Fitting a small helical binder to a Copia-like domain

How can a small protein grip a surface where oily side chains lie among amides and charges? Burying nonpolar groups is favorable, but a polar group stripped of water needs a new partner. That is the problem posed by this site on the retrotransposon Copia-like N-terminal domain-containing protein of Pseudogymnoascus sp. WSF 3629.

The target: MSTERFLANLKSQEKLKGSANYLSWKRRIEQTLAQASVLEYALGIEKGVKPITFLPNEKLGIGSKESVYIIWFTGNAHAYSIIEATCRSETIETIRLTVDASEAWKLLQNRYEGKGNFVLTKGFDDWHALSLDPEDIAAFNIRFKNINSQLSGAGLDVPPVMSMLHYLNVVQATFPN

The starting binder, 79 residues long: DDDDDDLTASEAIEITLEEFEQAFRSLARSSSPSERRRKIRRARDRFEEVYAKLRSGRVRLSPRELLDFTRDVFAELLD

The two are predicted to dock like this:
């Protein structure tokens, strides 16, 4: 797959919107980074650890300083481009001043991950609080779809038949015996 | 190229909700409150039976099969 086709495929995917879809976005992008062999740069581990020494390479017992740095720089730039390509304009502002993929990844995690748990909890609360105004079923359908989208974006895909069973249970509860 | 064979689960549910909206309004005009309650309970029971089979692994539903099943259930509401 060419680099242009790979990036075009990334850009067509659902972008990071914020806390609402952070967990599903993270899961998907970690797989993409792993397939590209650059996940370690986003995590800041192993080969992804930025070279931080300024000692001459002969004192470190390794190849030229440029060789080690170039390998890291190339992998880091690739990981960064994947992260950036999958962020919306608003979420890109969170990482705009970063140059390291691990820093960008951590800033996105710090900003959105805690709120992702809140979004999932709110989704469950809305699911259980769902009610029908019998004079406005169109509004009810919109709320139902929004709750399912919210849960799916937070990483919980309710099976369709179970989702419809809940829908009908709520409708039935509007007409008590 | 917009063939029903490429139907996603999300699209199937969206069509289902639109069709239920129409059925629900028709039901409100043509059925007593108690008859409407019984018909909705029957529809729910149909979905509960299928869910039990899916949970047990005896049945799998494609998005197309889900839509077809849903349409059969909603046709019963309008009888």
């Amino acid at each position: 797959m060419s680099t242009e086709r790979f990036l075009a495929n990334l850009k067509s995917q659902e972008k990071l919107k914020g806390s609402a879809n952070y967990l599903s976005w993270k899961r998907r992008i970690e797989q993409t980074l792993a397939q590209a062999s650059v996940l370690e740069y986003a995590l800041g581990i192993e080969k992804g650890v930025k070279p931080i020494t300024f000692l001459p390479n002969e004192k470190l017992g390794i190849g030229s300083k440029e060789s080690v740095y170039i390998i890291w720089f190339t992998g880091n730039a690739h990981a960064y481009s994947i992260i950036e390509a999958t962020c919306r304009s608003e979420t890109i502002e969170t990482i705009r001043l970063t140059v390291d993929a691990s820093e960008a990844w951590k800033l996105l995690q710090n900003r959105y991950e805690g709120k992702g748990n809140f979004v999932l909890t709110k989704g469950f609360d809305d699911w259980h609080a769902l009610s029908l105004d019998p004079e406005d079923i169109a509004a009810f359908n919109i709320r139902f779809k929004n709750i399912n989208s919210q849960l799916s974006g937070a990483g919980l895909d309710v099976p369709p038949v179970m989702s419809m069973l809940h829908y009908l249970n709520v409708v039935q509860a509007t007409f008590p015996n | 190229d917009d063939d029903d064979d490429d139907l996603t689960a999300s699209e199937a549910i969206e069509i289902t909700l639109e069709e239920f909206e129409q059925a629900f309004r028709s039901l409100a005009r043509s059925s007593s409150p108690s008859e409407r309650r019984r018909k909705i309970r029957r529809a729910r029971d149909r979905f509960e039976e299928v869910y039990a089979k899916l949970r047990s692994g005896r049945v799998r539903l494609s998005p197309r099969e889900l839509l077809d099943f849903t349409r059969d259930v909603f046709a019963e509401l309008l009888d």

All structures and binding effects here are computed, not measured, and may be mistaken. Each round mutates the current lead, initially the starting binder, and is compared with it. Mutated residues are always the binder's, and the residues they touch are the target's.

We begin with Arg37, which rests on Phe175 and Pro176, and Ile40, which meets Val171, Gln172 and Phe175. Do phenylalanine in place of Arg37 and leucine in place of Ile40 make the binder stickier? Prediction: no, about equally sticky. Phe37 lies against Gln172, Pro176 and Asn177, and Leu40 against Val171 and Phe175. The pair seems to trade contacts evenly, and neither mutation is kept.

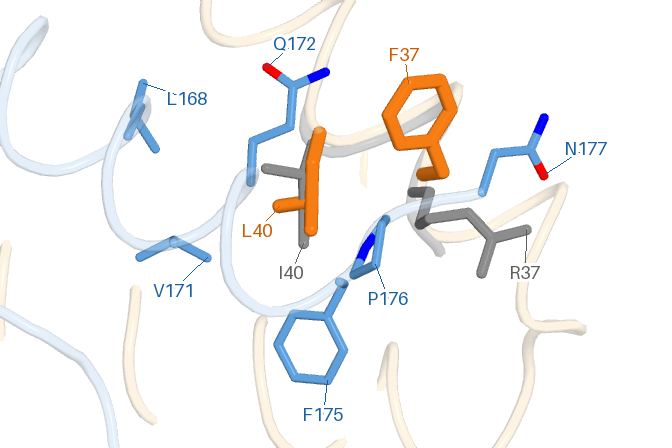
Phenylalanine in place of Arg37 and leucine in place of Ile40 near Val171, Gln172 and Phe175, with old side chains gray, new ones orange and target residues blue. These views use one predicted model apiece and draw its polar contacts as dashes; the discussion ignores those that don't recur across predictions.

Phe20 sits among Ile137, Tyr167, Leu168 and Val171. With lysine in place of Phe20, does the binder attach better? Prediction: no, far less well. No reliable pose emerges, probably because a charge is costly in such oily surroundings.

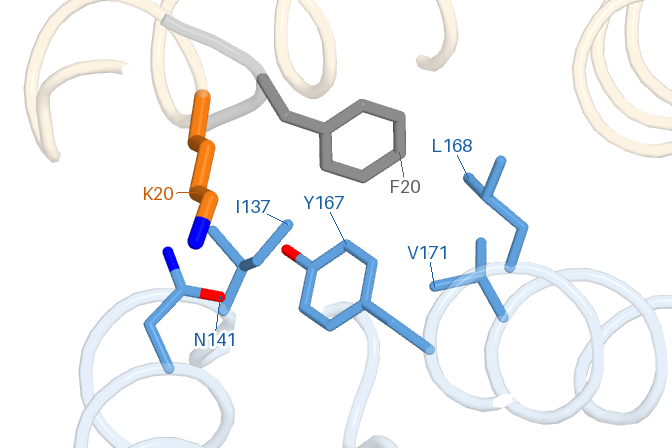
Lysine in place of Phe20, laid onto the earlier pose near Ile137, Tyr167 and Leu168.

Leu54 leans on Val161. Is asparagine in place of Leu54 enhancing, neutral or detrimental for affinity? Prediction: strongly detrimental. The binder's placement becomes uncertain. Asparagine is close to leucine in size, but valine offers its amide no hydrogen bond, which may explain the loss.

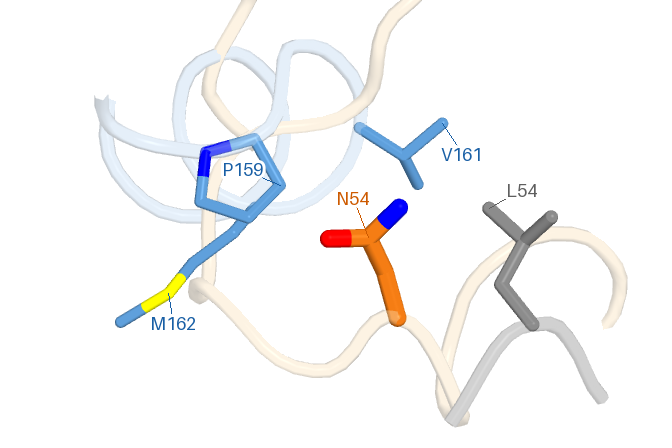
Asparagine in place of Leu54, laid onto the earlier pose near Val161 and Met162.

Leu17 nestles among Asn141, Phe144, Lys145, Met164 and Tyr167, and has a backbone hydrogen bond with Asn141. Does threonine in place of Leu17 make the binder stickier? Prediction: no, much less sticky. There is no dependable pose to inspect, but short, polar threonine is presumably a poor match for this pocket's shape.

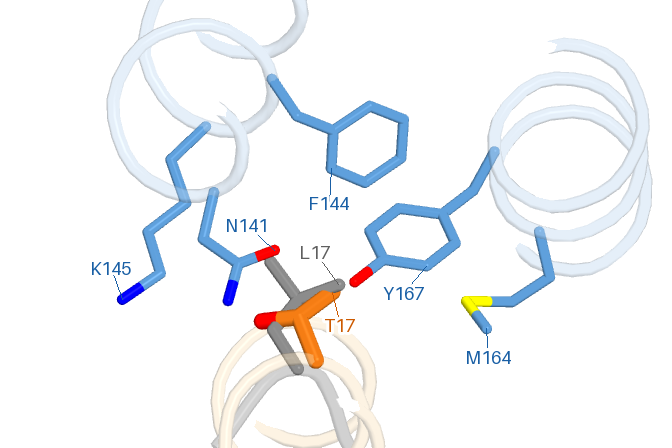
Threonine in place of Leu17, with Asn141, Phe144 and Tyr167.

Arg36 only grazes Phe175. Does the binder attach better with phenylalanine in place of Arg36? Prediction: yes, it attaches better. The ring settles against Val171 and Phe175, plausibly covering nonpolar surface that arginine left open. Nearby, the binder's Arg37 gains a hydrogen bond to the target's Asn177, while Ile40 loses touch with Phe175. This becomes the current lead.

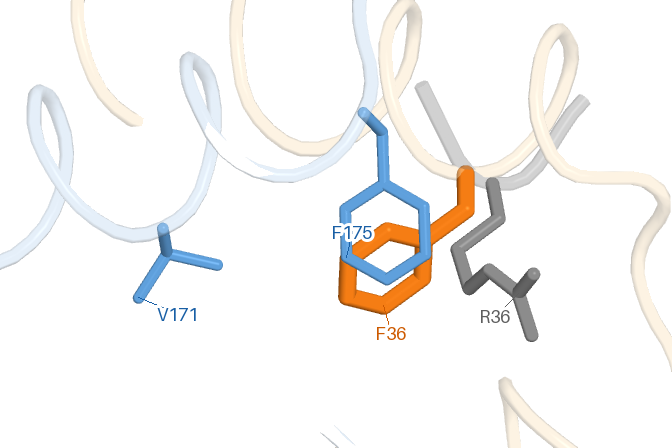
Phenylalanine in place of Arg36, with Val171 and Phe175.

Arg37 now spans Gln172, Phe175, Pro176 and Asn177. How should we classify glutamate in place of Arg37? Prediction: detrimental. Glu37 hydrogen-bonds to Gln172 and still touches Asn177, but gives up Phe175 and Pro176, and the binder's Phe24 slips off the target's Pro134. The shorter side chain apparently covers too little of this loop.

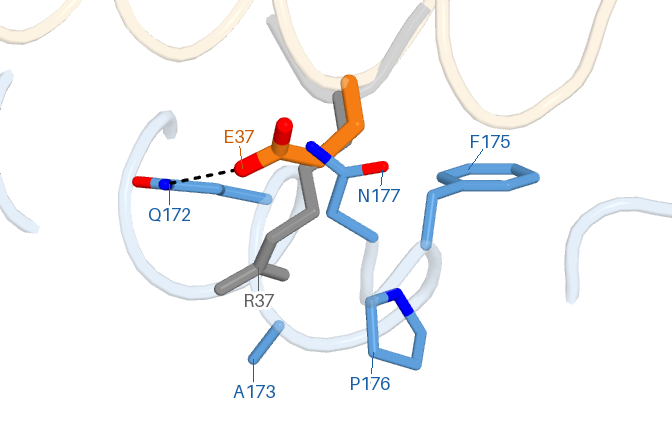
Glutamate in place of Arg37, with Gln172, Phe175 and Asn177.

Arg25 just brushes Ile137 and Ala138, while Phe36 lies on Val171 and Phe175. Do glycine in place of Arg25 and tyrosine in place of Phe36 make the binder stickier? Prediction: no, much less sticky. Gly25 makes no lasting contact, and Tyr36 keeps only Phe175. Glycine may loosen the helix, or the hydroxyl may displace the ring; this round cannot separate the two.

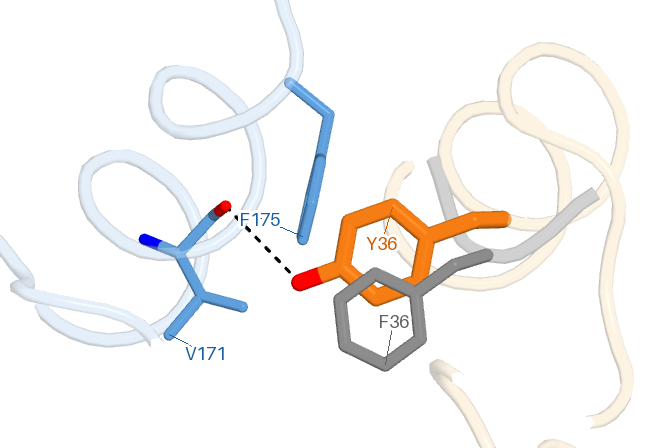
Tyrosine in place of Phe36, with Val171 and Phe175.

Return to Leu17, held by Asn141, Phe144, Lys145 and Tyr167. With methionine in place of Leu17, does the binder attach better? Prediction: no, far less well. No trustworthy pose is found. Since nonpolar methionine fares badly alongside threonine, the pocket seems to need leucine's particular branched shape.

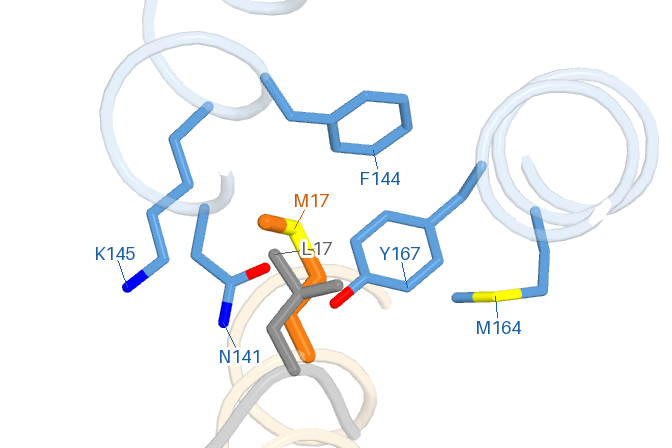
Methionine in place of Leu17, with Phe144, Lys145 and Tyr167.

Glu21 lies against Ile137 and Ala138. Is proline in place of Glu21 enhancing, neutral or detrimental? Prediction: strongly detrimental, with the pose left in doubt. Proline lacks the backbone NH that a helix needs, and its ring may also fit poorly here.

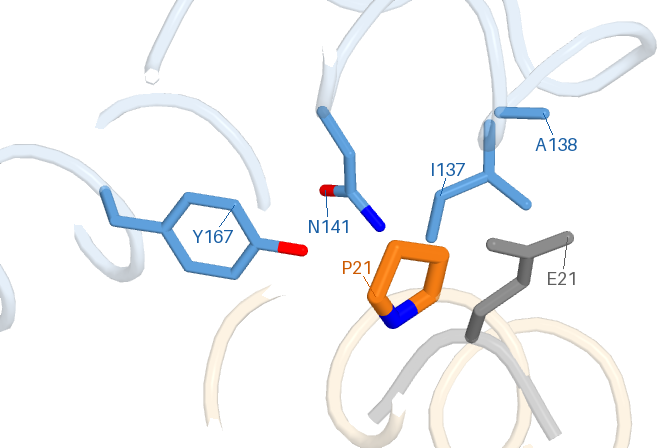
Proline in place of Glu21, laid onto the earlier pose near Ile137 and Ala138.

Consider Arg37 again, stretched from Gln172 to its hydrogen bond with Asn177. Does isoleucine in place of Arg37 make the binder stickier? Prediction: no, much less sticky. Ile37 touches only Phe175. Reach seems to matter more than charge: phenylalanine, in its paired mutation, meets both Pro176 and Asn177, glutamate only the latter, and isoleucine neither.

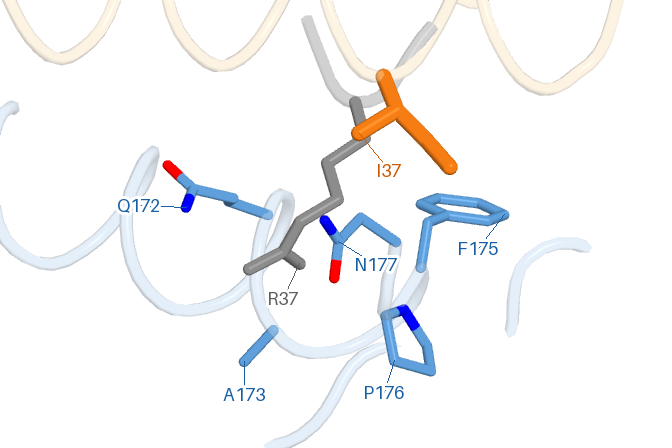
Isoleucine in place of Arg37, with Phe175, Pro176 and Asn177.

Glu21 still rests on Ile137 and Ala138. Does the binder attach better with tyrosine in place of Glu21? Prediction: no, far less well. Its position on the target is unresolved. Tyrosine suits a helix better than proline does, so crowding is a possible cause.

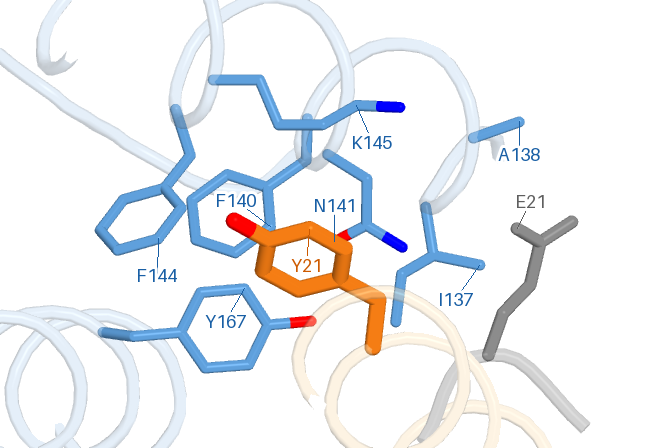
Tyrosine in place of Glu21, laid onto the earlier pose near Ile137, Ala138 and Asn141.

Ile13 touches Pro160 and Met164, and Thr16 also meets Met164. How should we classify leucine in place of Ile13 together with alanine in place of Thr16? Prediction: detrimental. Leu13 keeps both partners, Ala16 has no stable contact, and the binder's Leu17 shifts from the target's Lys145 toward Met164. Thinner cover at position 16 may contribute, but neither mutation is tested alone.

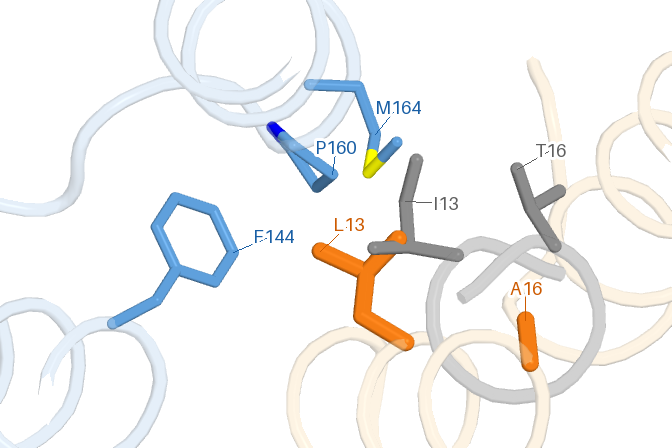
Leucine in place of Ile13 and alanine in place of Thr16, with Pro160 and Met164.

In the current lead, Phe20 contacts Ile137, Tyr167 and Val171. Does tyrosine in place of Phe20 make the binder stickier? Prediction: no, less sticky. Tyr20 holds no consistent contact, and the binder's Leu17 loses its hydrogen bond with the target's Asn141. This patch seems to resist polar groups, a hydroxyl less severely than lysine's charge.

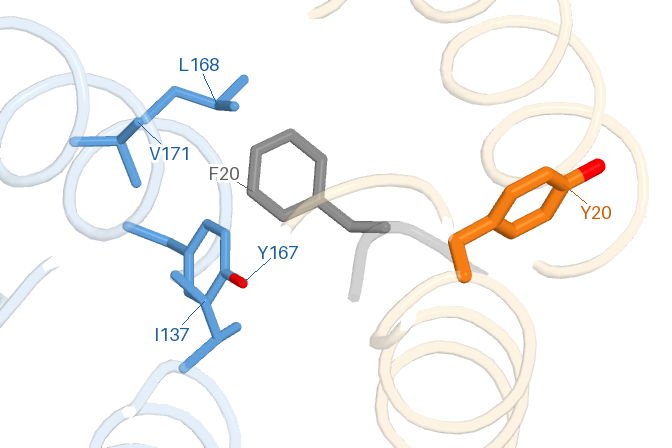
Tyrosine in place of Phe20, with Ile137, Tyr167 and Val171.

Take Glu21, beside Ile137 and Ala138. With phenylalanine in place of Glu21, does the binder attach better? Prediction: no, far less well, and without a credible pose. Tyrosine's hydroxyl is therefore unlikely to be the whole trouble. All three replacements add a ring and remove a charge, and either change could matter.

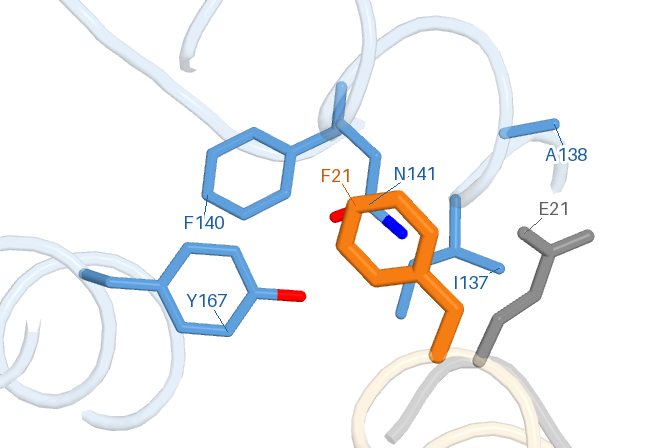
Phenylalanine in place of Glu21, laid onto the earlier pose near Ile137, Ala138 and Asn141.

Phe24 fits among Leu132, Pro134, Ile137 and Phe175. Is tyrosine in place of Phe24 enhancing, neutral or detrimental? Prediction: enhancing. The ring keeps those neighbors and adds a hydrogen bond to the backbone of Pro134. Unlike at position 20, the hydroxyl finds a partner, which likely explains the gain. Tyr24 joins Phe36 in the current lead.

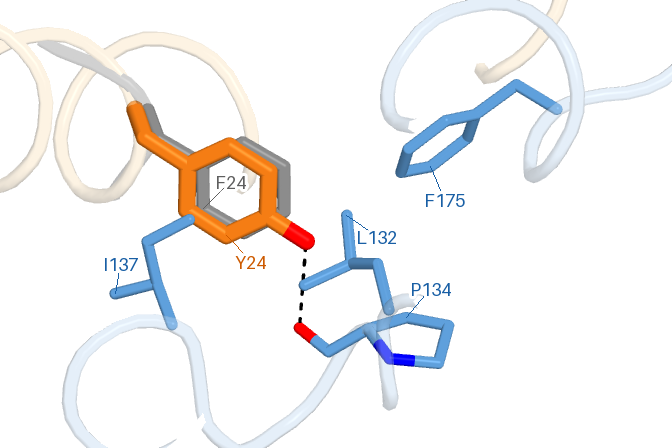
Tyrosine in place of Phe24, with Leu132, Pro134, Ile137 and Phe175.

Ala28 has no regular contact with the target, and Leu66 touches Pro160. Do arginine in place of Ala28 and phenylalanine in place of Leu66 make the binder stickier? Prediction: yes, stickier. Arg28 forms a salt bridge with Glu135, hydrogen-bonds to the Pro134 backbone and lies on Phe175. Phe66 spreads over Pro160, Val161 and Met164. Either mutation could supply the gain, and both are kept.

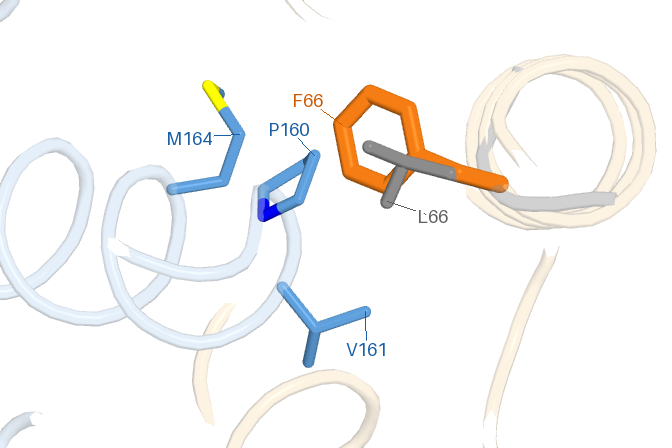
Phenylalanine in place of Leu66, with the old binder laid onto the new pose near Pro160, Val161 and Met164.

The best design overall thus carries Tyr24, Arg28, Phe36 and Phe66. It is predicted to bind far better than the starting binder, with a confidently modelled interface.

Its sequence: DDDDDDLTASEAIEITLEEFEQAYRSLRRSSSPSEFRRKIRRARDRFEEVYAKLRSGRVRLSPREFLDFTRDVFAELLD

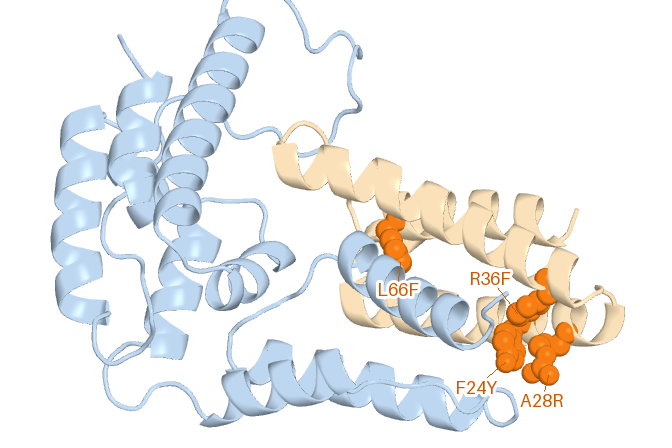
The final complex, with the target pale blue, the binder pale orange and side chains that differ from the start as orange spheres.

So what does this target want? The predictions favor a nonpolar core: binder Leu17 against target Phe144 and Tyr167, Phe20 against Tyr167 and Leu168, and Leu54 against Val161. They favor a ring at binder position 36 for Phe175 and, less certainly, at 66 for the patch around Pro160. At the rim, they favor binder side chains that reach polar partners: Tyr24 to the Pro134 backbone, long Arg37 to the Pro176 loop, and perhaps Arg28 to Glu135. They argue against polar groups at binder positions 20 and 54, reshaping Leu17, shortening Arg37, and proline or aromatic rings in place of Glu21.